Researcher: The target is an anti-sigma factor antagonist from Micromonospora.

Target sequence: MSLTTETVHAGPVVRIRLRGEMDVDTSGLVHDAVLAALTSDSVRQVVLDLGELAFIDSSGMGTLVACQRAVGVGGGMFNLENLAPFVRRQLFAAGLLGLLGGIDDGPADAAS

Starting minibinder: PLSEEEKRRRLRRAFIFIVGSNIDDDEIFKELIEIFDSLDTVEEQIEYFESVAEKYGINTESYDKVISRLQN

Modeller: Every structure and every effect on binding here is a computed prediction, not a measurement.

Researcher: Binder Arg10, in helix 1, hydrogen-bonds to the backbone of target Thr39 and forms a salt bridge with target Asp41. Is arginine 10 to glutamine predicted to improve binding, or is it a liability?

Modeller: It's a severe predicted liability, leaving the binder without a reliable placement. Glutamine is shorter and uncharged, so it probably loses both the reach and the attraction to Asp41. The starting design remains the incumbent.

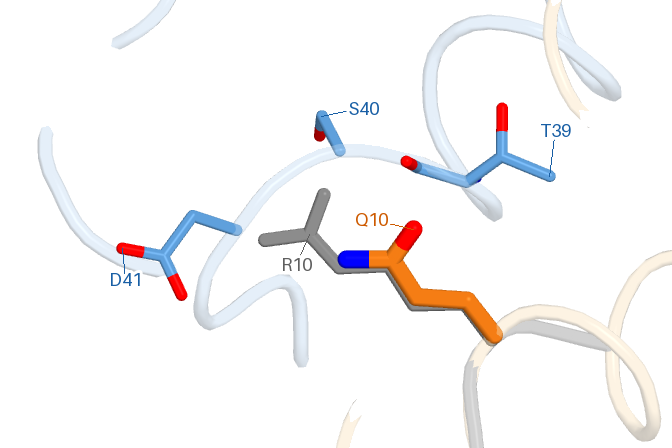
Arginine 10 to glutamine, overlaid on the earlier pose, with the old side chain gray, the new one orange, and target Thr39, Ser40 and Asp41 blue. Dashes in these pictures mark polar contacts in a single prediction; a bond that most other predictions lack is treated as absent in the text.

Researcher: Binder Phe17 nestles among target His31, Val34, Leu35, Leu38, Cys67 and Ala70, while binder Arg69 hydrogen-bonds to target Thr39. How does phenylalanine 17 to tryptophan, with arginine 69 to lysine, look for binding?

Modeller: Poor; predicted binding deteriorates sharply, and no convincing complex emerges. Tryptophan may be too bulky for that mostly nonpolar pocket, though this variant cannot separate the mutations.

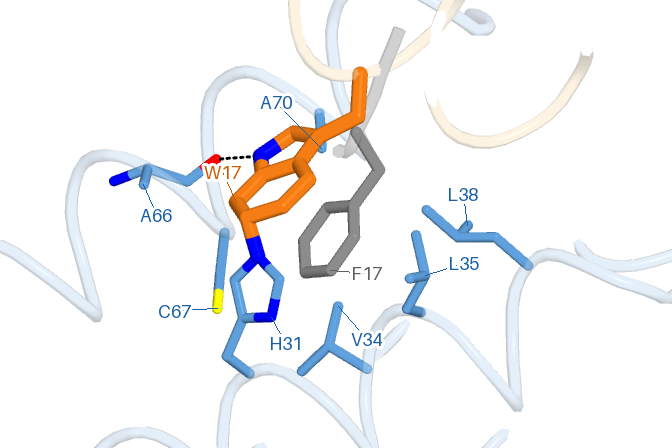
Phenylalanine 17 to tryptophan, among target His31, Leu35, Leu38 and Ala70.

Researcher: Would binder arginine 69 to alanine alone, giving up that bond to target Thr39, make a stronger or a weaker candidate?

Modeller: Neither; it seems equivalent in the prediction and isn't kept. Ala69 makes no lasting target contact, so the bond looks dispensable. That points to tryptophan as the likelier problem in the previous variant.

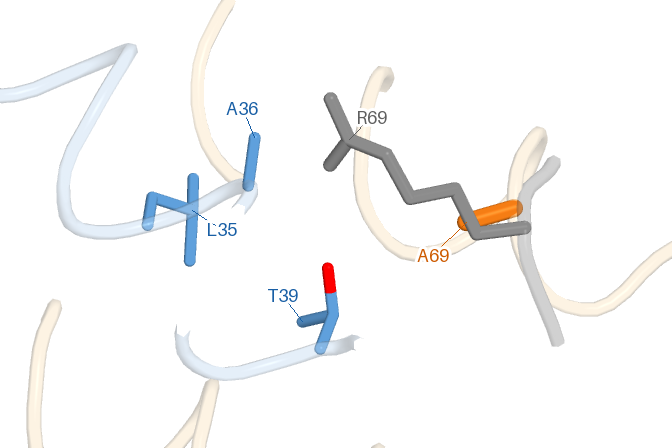
Binder arginine 69 to alanine, beside target Leu35, Ala36 and Thr39.

Researcher: Binder Arg13 hydrogen-bonds to the backbone of target Leu38, and binder Ser62 to target Asp32. Would arginine 13 to isoleucine, with serine 62 to arginine, be considered affinity-maturing?

Modeller: No, the pair badly erodes predicted affinity, and the binder's position becomes uncertain. Isoleucine's side chain cannot donate a hydrogen bond, and arginine may be too long to replace serine. Either could be responsible.

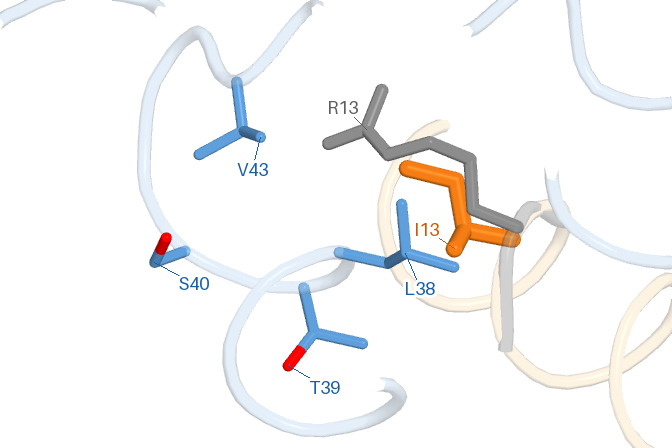
Arginine 13 to isoleucine, near target Leu38, Thr39, Ser40 and Val43.

Researcher: Does arginine 13 to lysine, with phenylalanine 17 to threonine, strengthen the binder's hold? These alter the bond to target Leu38 and the ring in the pocket.

Modeller: No, modelled binding gets much weaker, with no dependable docking. Lysine keeps the charge but has less reach, while small, polar threonine probably leaves the pocket underfilled. Their separate effects are unknown.

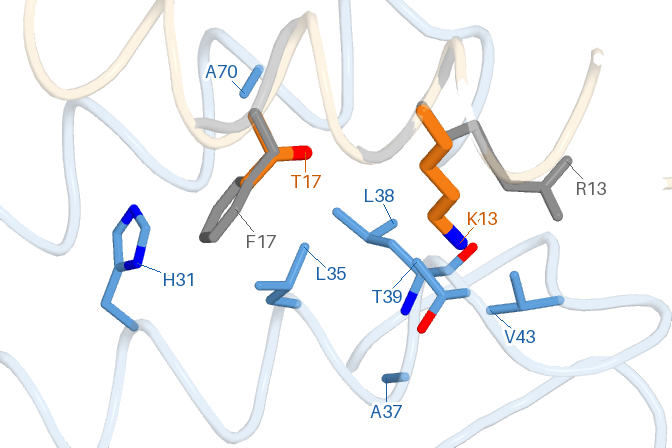
Arginine 13 to lysine and phenylalanine 17 to threonine, overlaid on the earlier pose near target His31, Leu35 and Leu38.

Researcher: Binder Arg10 and Arg13 bond to the target backbone at Thr39 and Leu38. Does arginine 10 to tryptophan, with arginine 13 to glutamate, improve binding, or is it a liability?

Modeller: It's a major liability in the prediction, which settles on no clear arrangement. A target helix ends here, and its backbone carbonyls and nearby Asp41 should suit positive hydrogen-bond donors. This pair removes positive charge and adds negative.

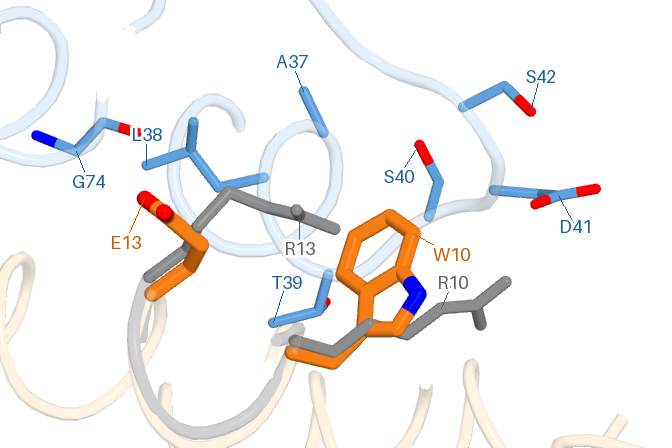
Arginine 10 to tryptophan and arginine 13 to glutamate, overlaid on the earlier pose near target Leu38, Thr39 and Asp41.

Researcher: At those same backbone-binding positions, how does arginine 10 to alanine, with arginine 13 to proline, look?

Modeller: Poor; computed binding falls steeply, and no contacts can be trusted. Neither side chain can replace arginine's hydrogen bonds, and proline may also distort binder helix 1.

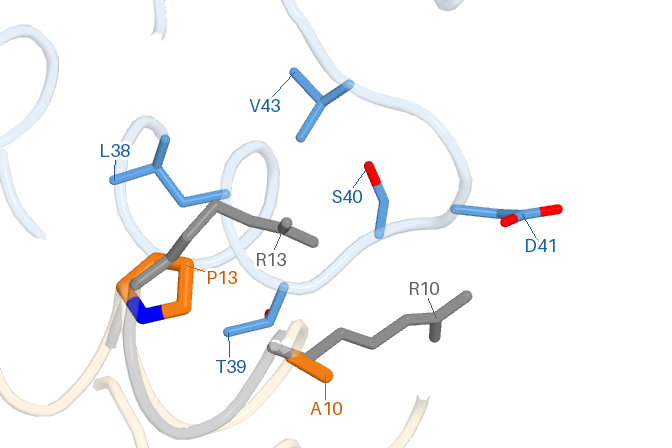
Arginine 10 to alanine and arginine 13 to proline, overlaid on the earlier pose near target Leu38, Thr39 and Asp41.

Researcher: Binder Arg12 only grazes target Val73, while binder Val66 rests against target Leu35 and Thr39. Would arginine 12 to leucine, with valine 66 to methionine, make a stronger or a weaker candidate?

Modeller: Far weaker, the prediction suggests, with no well-defined binding mode. The longer methionine might crowd the target helix, but losing the charge at position 12 could matter too.

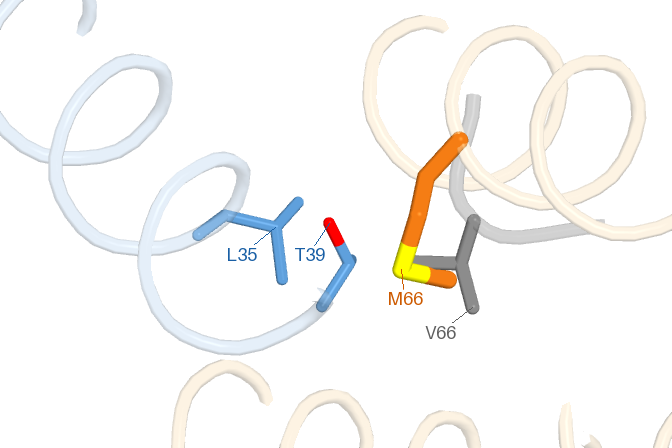
Valine 66 to methionine, beside target Leu35 and Thr39.

Researcher: Binder Ile23, in a loop, hydrogen-bonds through its backbone to the target's Arg69. Would isoleucine 23 to tyrosine be an affinity-maturing mutation?

Modeller: No, predicted affinity stays flat, and the incumbent stands. Tyr23 makes the same backbone bond, which probably explains why the side chain can change without much effect.

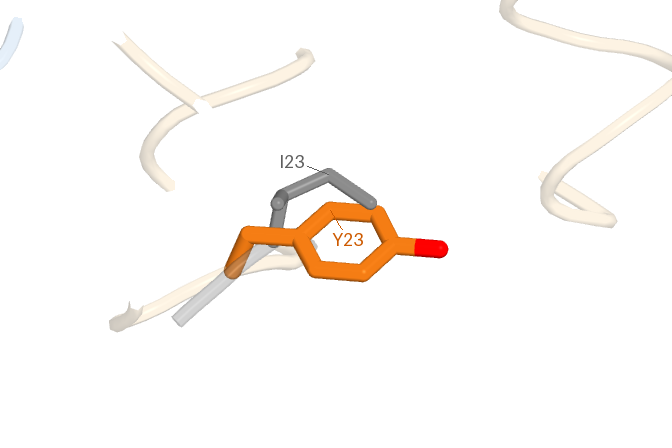
Isoleucine 23 to tyrosine, with no target residue close enough to draw.

Researcher: Binder Ile16 lies against target Ala70 and Val73. Does isoleucine 16 to tyrosine strengthen the hold?

Modeller: No, binding is expected to get far weaker, and the binder finds no secure seat. This small nonpolar patch probably lacks room for a long aromatic side chain with a polar tip.

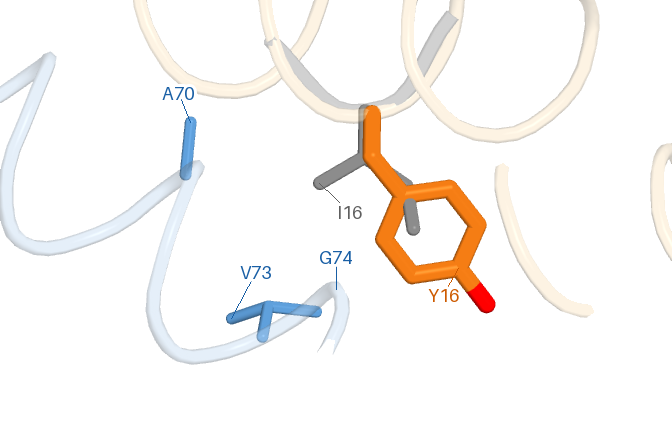
Isoleucine 16 to tyrosine, overlaid on the earlier pose beside target Ala70, Val73 and Gly74.

Researcher: The backbone of binder Gly20 hydrogen-bonds to target Arg69. Does glycine 20 to asparagine improve binding, or is it a liability?

Modeller: It's a large predicted liability, with no credible docked structure. Having no side chain probably lets glycine sit close to the target helix, where asparagine would get in the way.

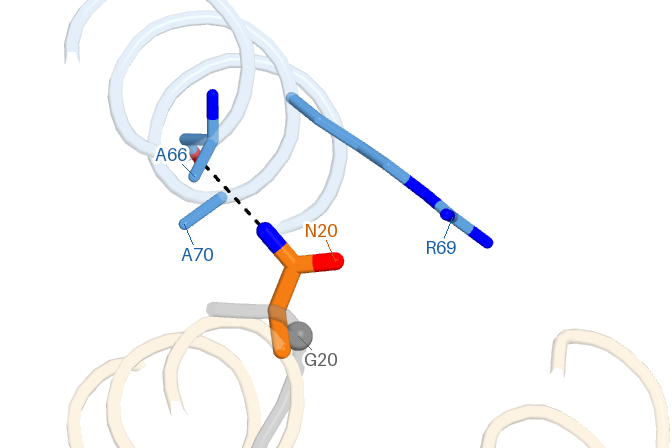
Glycine 20 to asparagine, near target Ala66, Arg69 and Ala70.

Researcher: Returning to the salt bridge with target Asp41 and the pocket by target Leu35, how does binder arginine 10 to serine, with phenylalanine 17 to valine, look?

Modeller: Poor; modelled binding deteriorates greatly, and the interface is unresolved. Serine cannot form the salt bridge, and valine, though nonpolar, fills much less space than phenylalanine. Both may contribute.

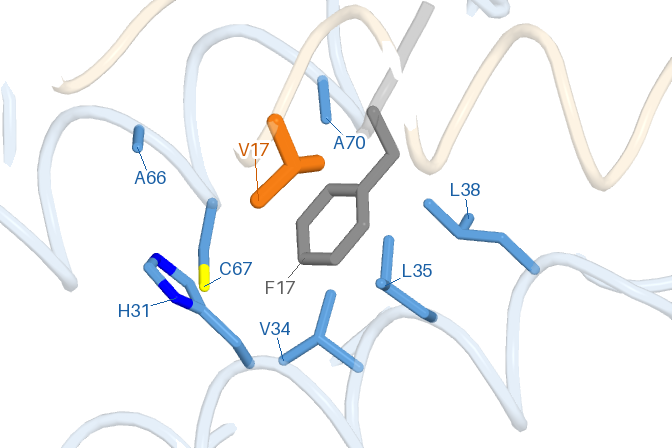
Phenylalanine 17 to valine, among target Val34, Leu35, Leu38 and Cys67.

Researcher: Binder Arg13 bonds to target Leu38, and binder Val66 touches target Leu35 and Thr39. Would arginine 13 to valine, with valine 66 to asparagine, be a stronger or a weaker candidate?

Modeller: Weaker, it seems, though the predicted drop is less severe than the earlier ones, for no evident reason. The placement is unreliable. Losing the hydrogen bond could hurt, as could putting a polar amide against Leu35.

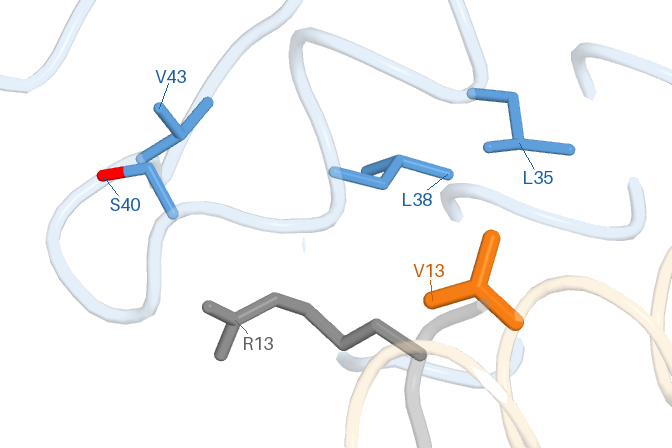
Arginine 13 to valine, near target Leu35, Leu38, Ser40 and Val43.

Researcher: Binder Glu6 sits near the similarly charged target Asp41, and binder Arg12 brushes target Val73. Would glutamate 6 to aspartate, with arginine 12 to isoleucine, mature affinity?

Modeller: No, computed affinity erodes heavily, leaving no trustworthy complex. The original contacts don't explain this. Both variants replacing Arg12 fare badly, but neither isolates it.

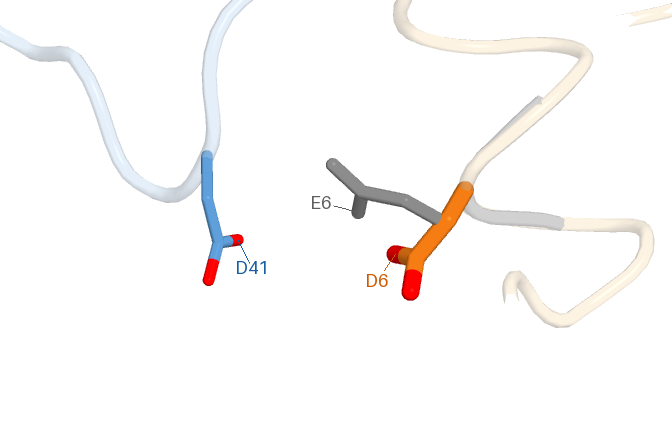
Glutamate 6 to aspartate, overlaid on the earlier pose beside target Asp41.

Researcher: Binder Ser21 touches and hydrogen-bonds to target His31, while binder Asp24, in the loop, skims target Arg69. Does serine 21 to phenylalanine, with aspartate 24 to proline, strengthen the hold?

Modeller: Yes, it greatly strengthens predicted binding, and this variant becomes the incumbent. Phe21 gives up the hydrogen bond but lies against target His31, Thr63 and Ala66, while Pro24 still only skims target Arg69. Elsewhere, binder Arg10 gains packing against target Thr39, and binder Ile16 loses it against target Ala70. The ring probably buries surface that serine cannot reach, and proline may stiffen the loop, so neither gets sole credit.

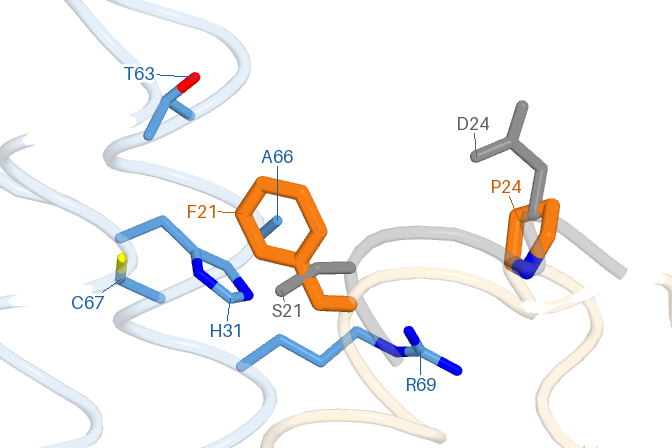
Serine 21 to phenylalanine and aspartate 24 to proline, with target His31, Thr63, Ala66, Cys67 and Arg69.

Researcher: Binder Ala53, in helix 3, has no persistent target contact. How does alanine 53 to leucine look on the new incumbent?

Modeller: Promising: predicted binding improves, and the mutation is kept. Leu53 doesn't engage the target either, but binder Lys65 gains a salt bridge with target Asp32. Leucine may adjust the packing between the binder's helices, which would make the effect indirect.

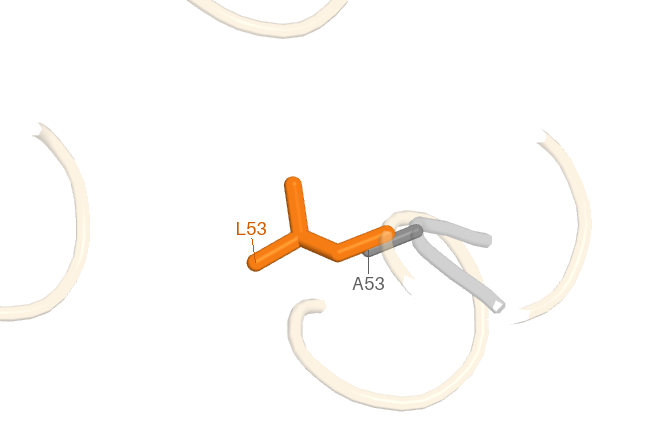
Alanine 53 to leucine, with no target residue close enough to draw.

Researcher: In that incumbent, binder Phe29, in helix 2, leans on target Arg69 and Val73. Would phenylalanine 29 to valine make a stronger or a weaker candidate?

Modeller: Stronger, according to the prediction, so it is carried forward. Val29 only brushes those residues, while the binder's own Arg69 gains contact with target Ala36. A smaller side chain may let the binder settle differently, though the local contacts don't explain the gain.

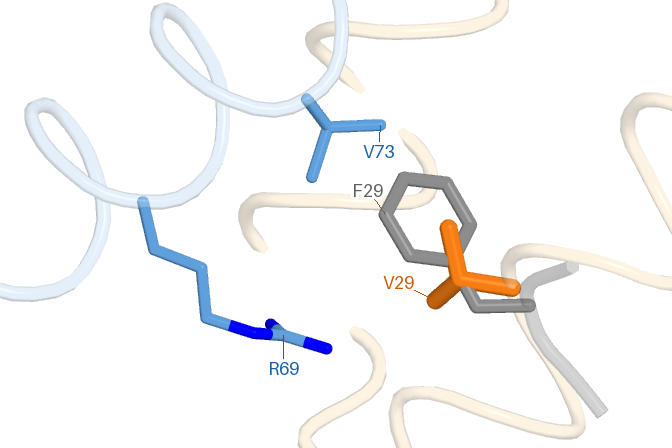
Phenylalanine 29 to valine, beside target Arg69 and Val73.

Researcher: Which design is best overall?

Modeller: The one combining serine 21 to phenylalanine, aspartate 24 to proline, alanine 53 to leucine and phenylalanine 29 to valine. It is predicted to bind far better than the start, with a confidently modelled interface.

Final sequence: PLSEEEKRRRLRRAFIFIVGFNIPDDEIVKELIEIFDSLDTVEEQIEYFESVLEKYGINTESYDKVISRLQN

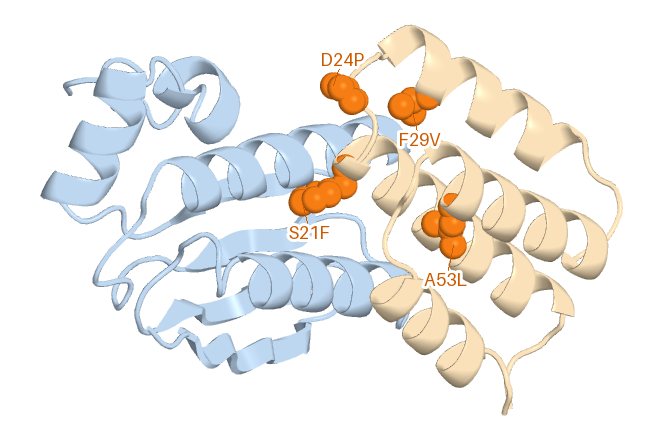
The final complex, with the target pale blue, the binder pale orange, and side chains that differ from the start as orange spheres.

Researcher: What does this target want from a binder?

Modeller: The predictions favor a closely fitted nonpolar face on binder helix 1. Phe17 fills the pocket around target Leu35, Leu38 and Cys67, and Phe21, introduced together with Pro24, extends that face toward target Thr63 and Ala66. Beside them, aliphatic Ile16 and Ile18 add packing, and Gly20 appears to allow a close approach.

Around that face, they favor polar partners. Binder Arg10 and Arg13 are long, positive donors to the target backbone between Leu38 and Asp41. Binder Asp26 and the backbone at positions 20, 23 and 24 engage target Arg69. On helix 4, binder Ser62 and Lys65 meet target Asp32, and compact Val66 covers target Leu35. Leucine at binder position 53 and valine at 29 are also favored, despite little or no direct contact.

The predictions argue against glutamine at binder position 10, tyrosine at 16 and asparagine at 20. Replacing binder Arg12, Arg13, Phe17 or Val66 also looks risky, though that evidence comes only from paired mutations. Binder positions 23 and 69 appear more forgiving.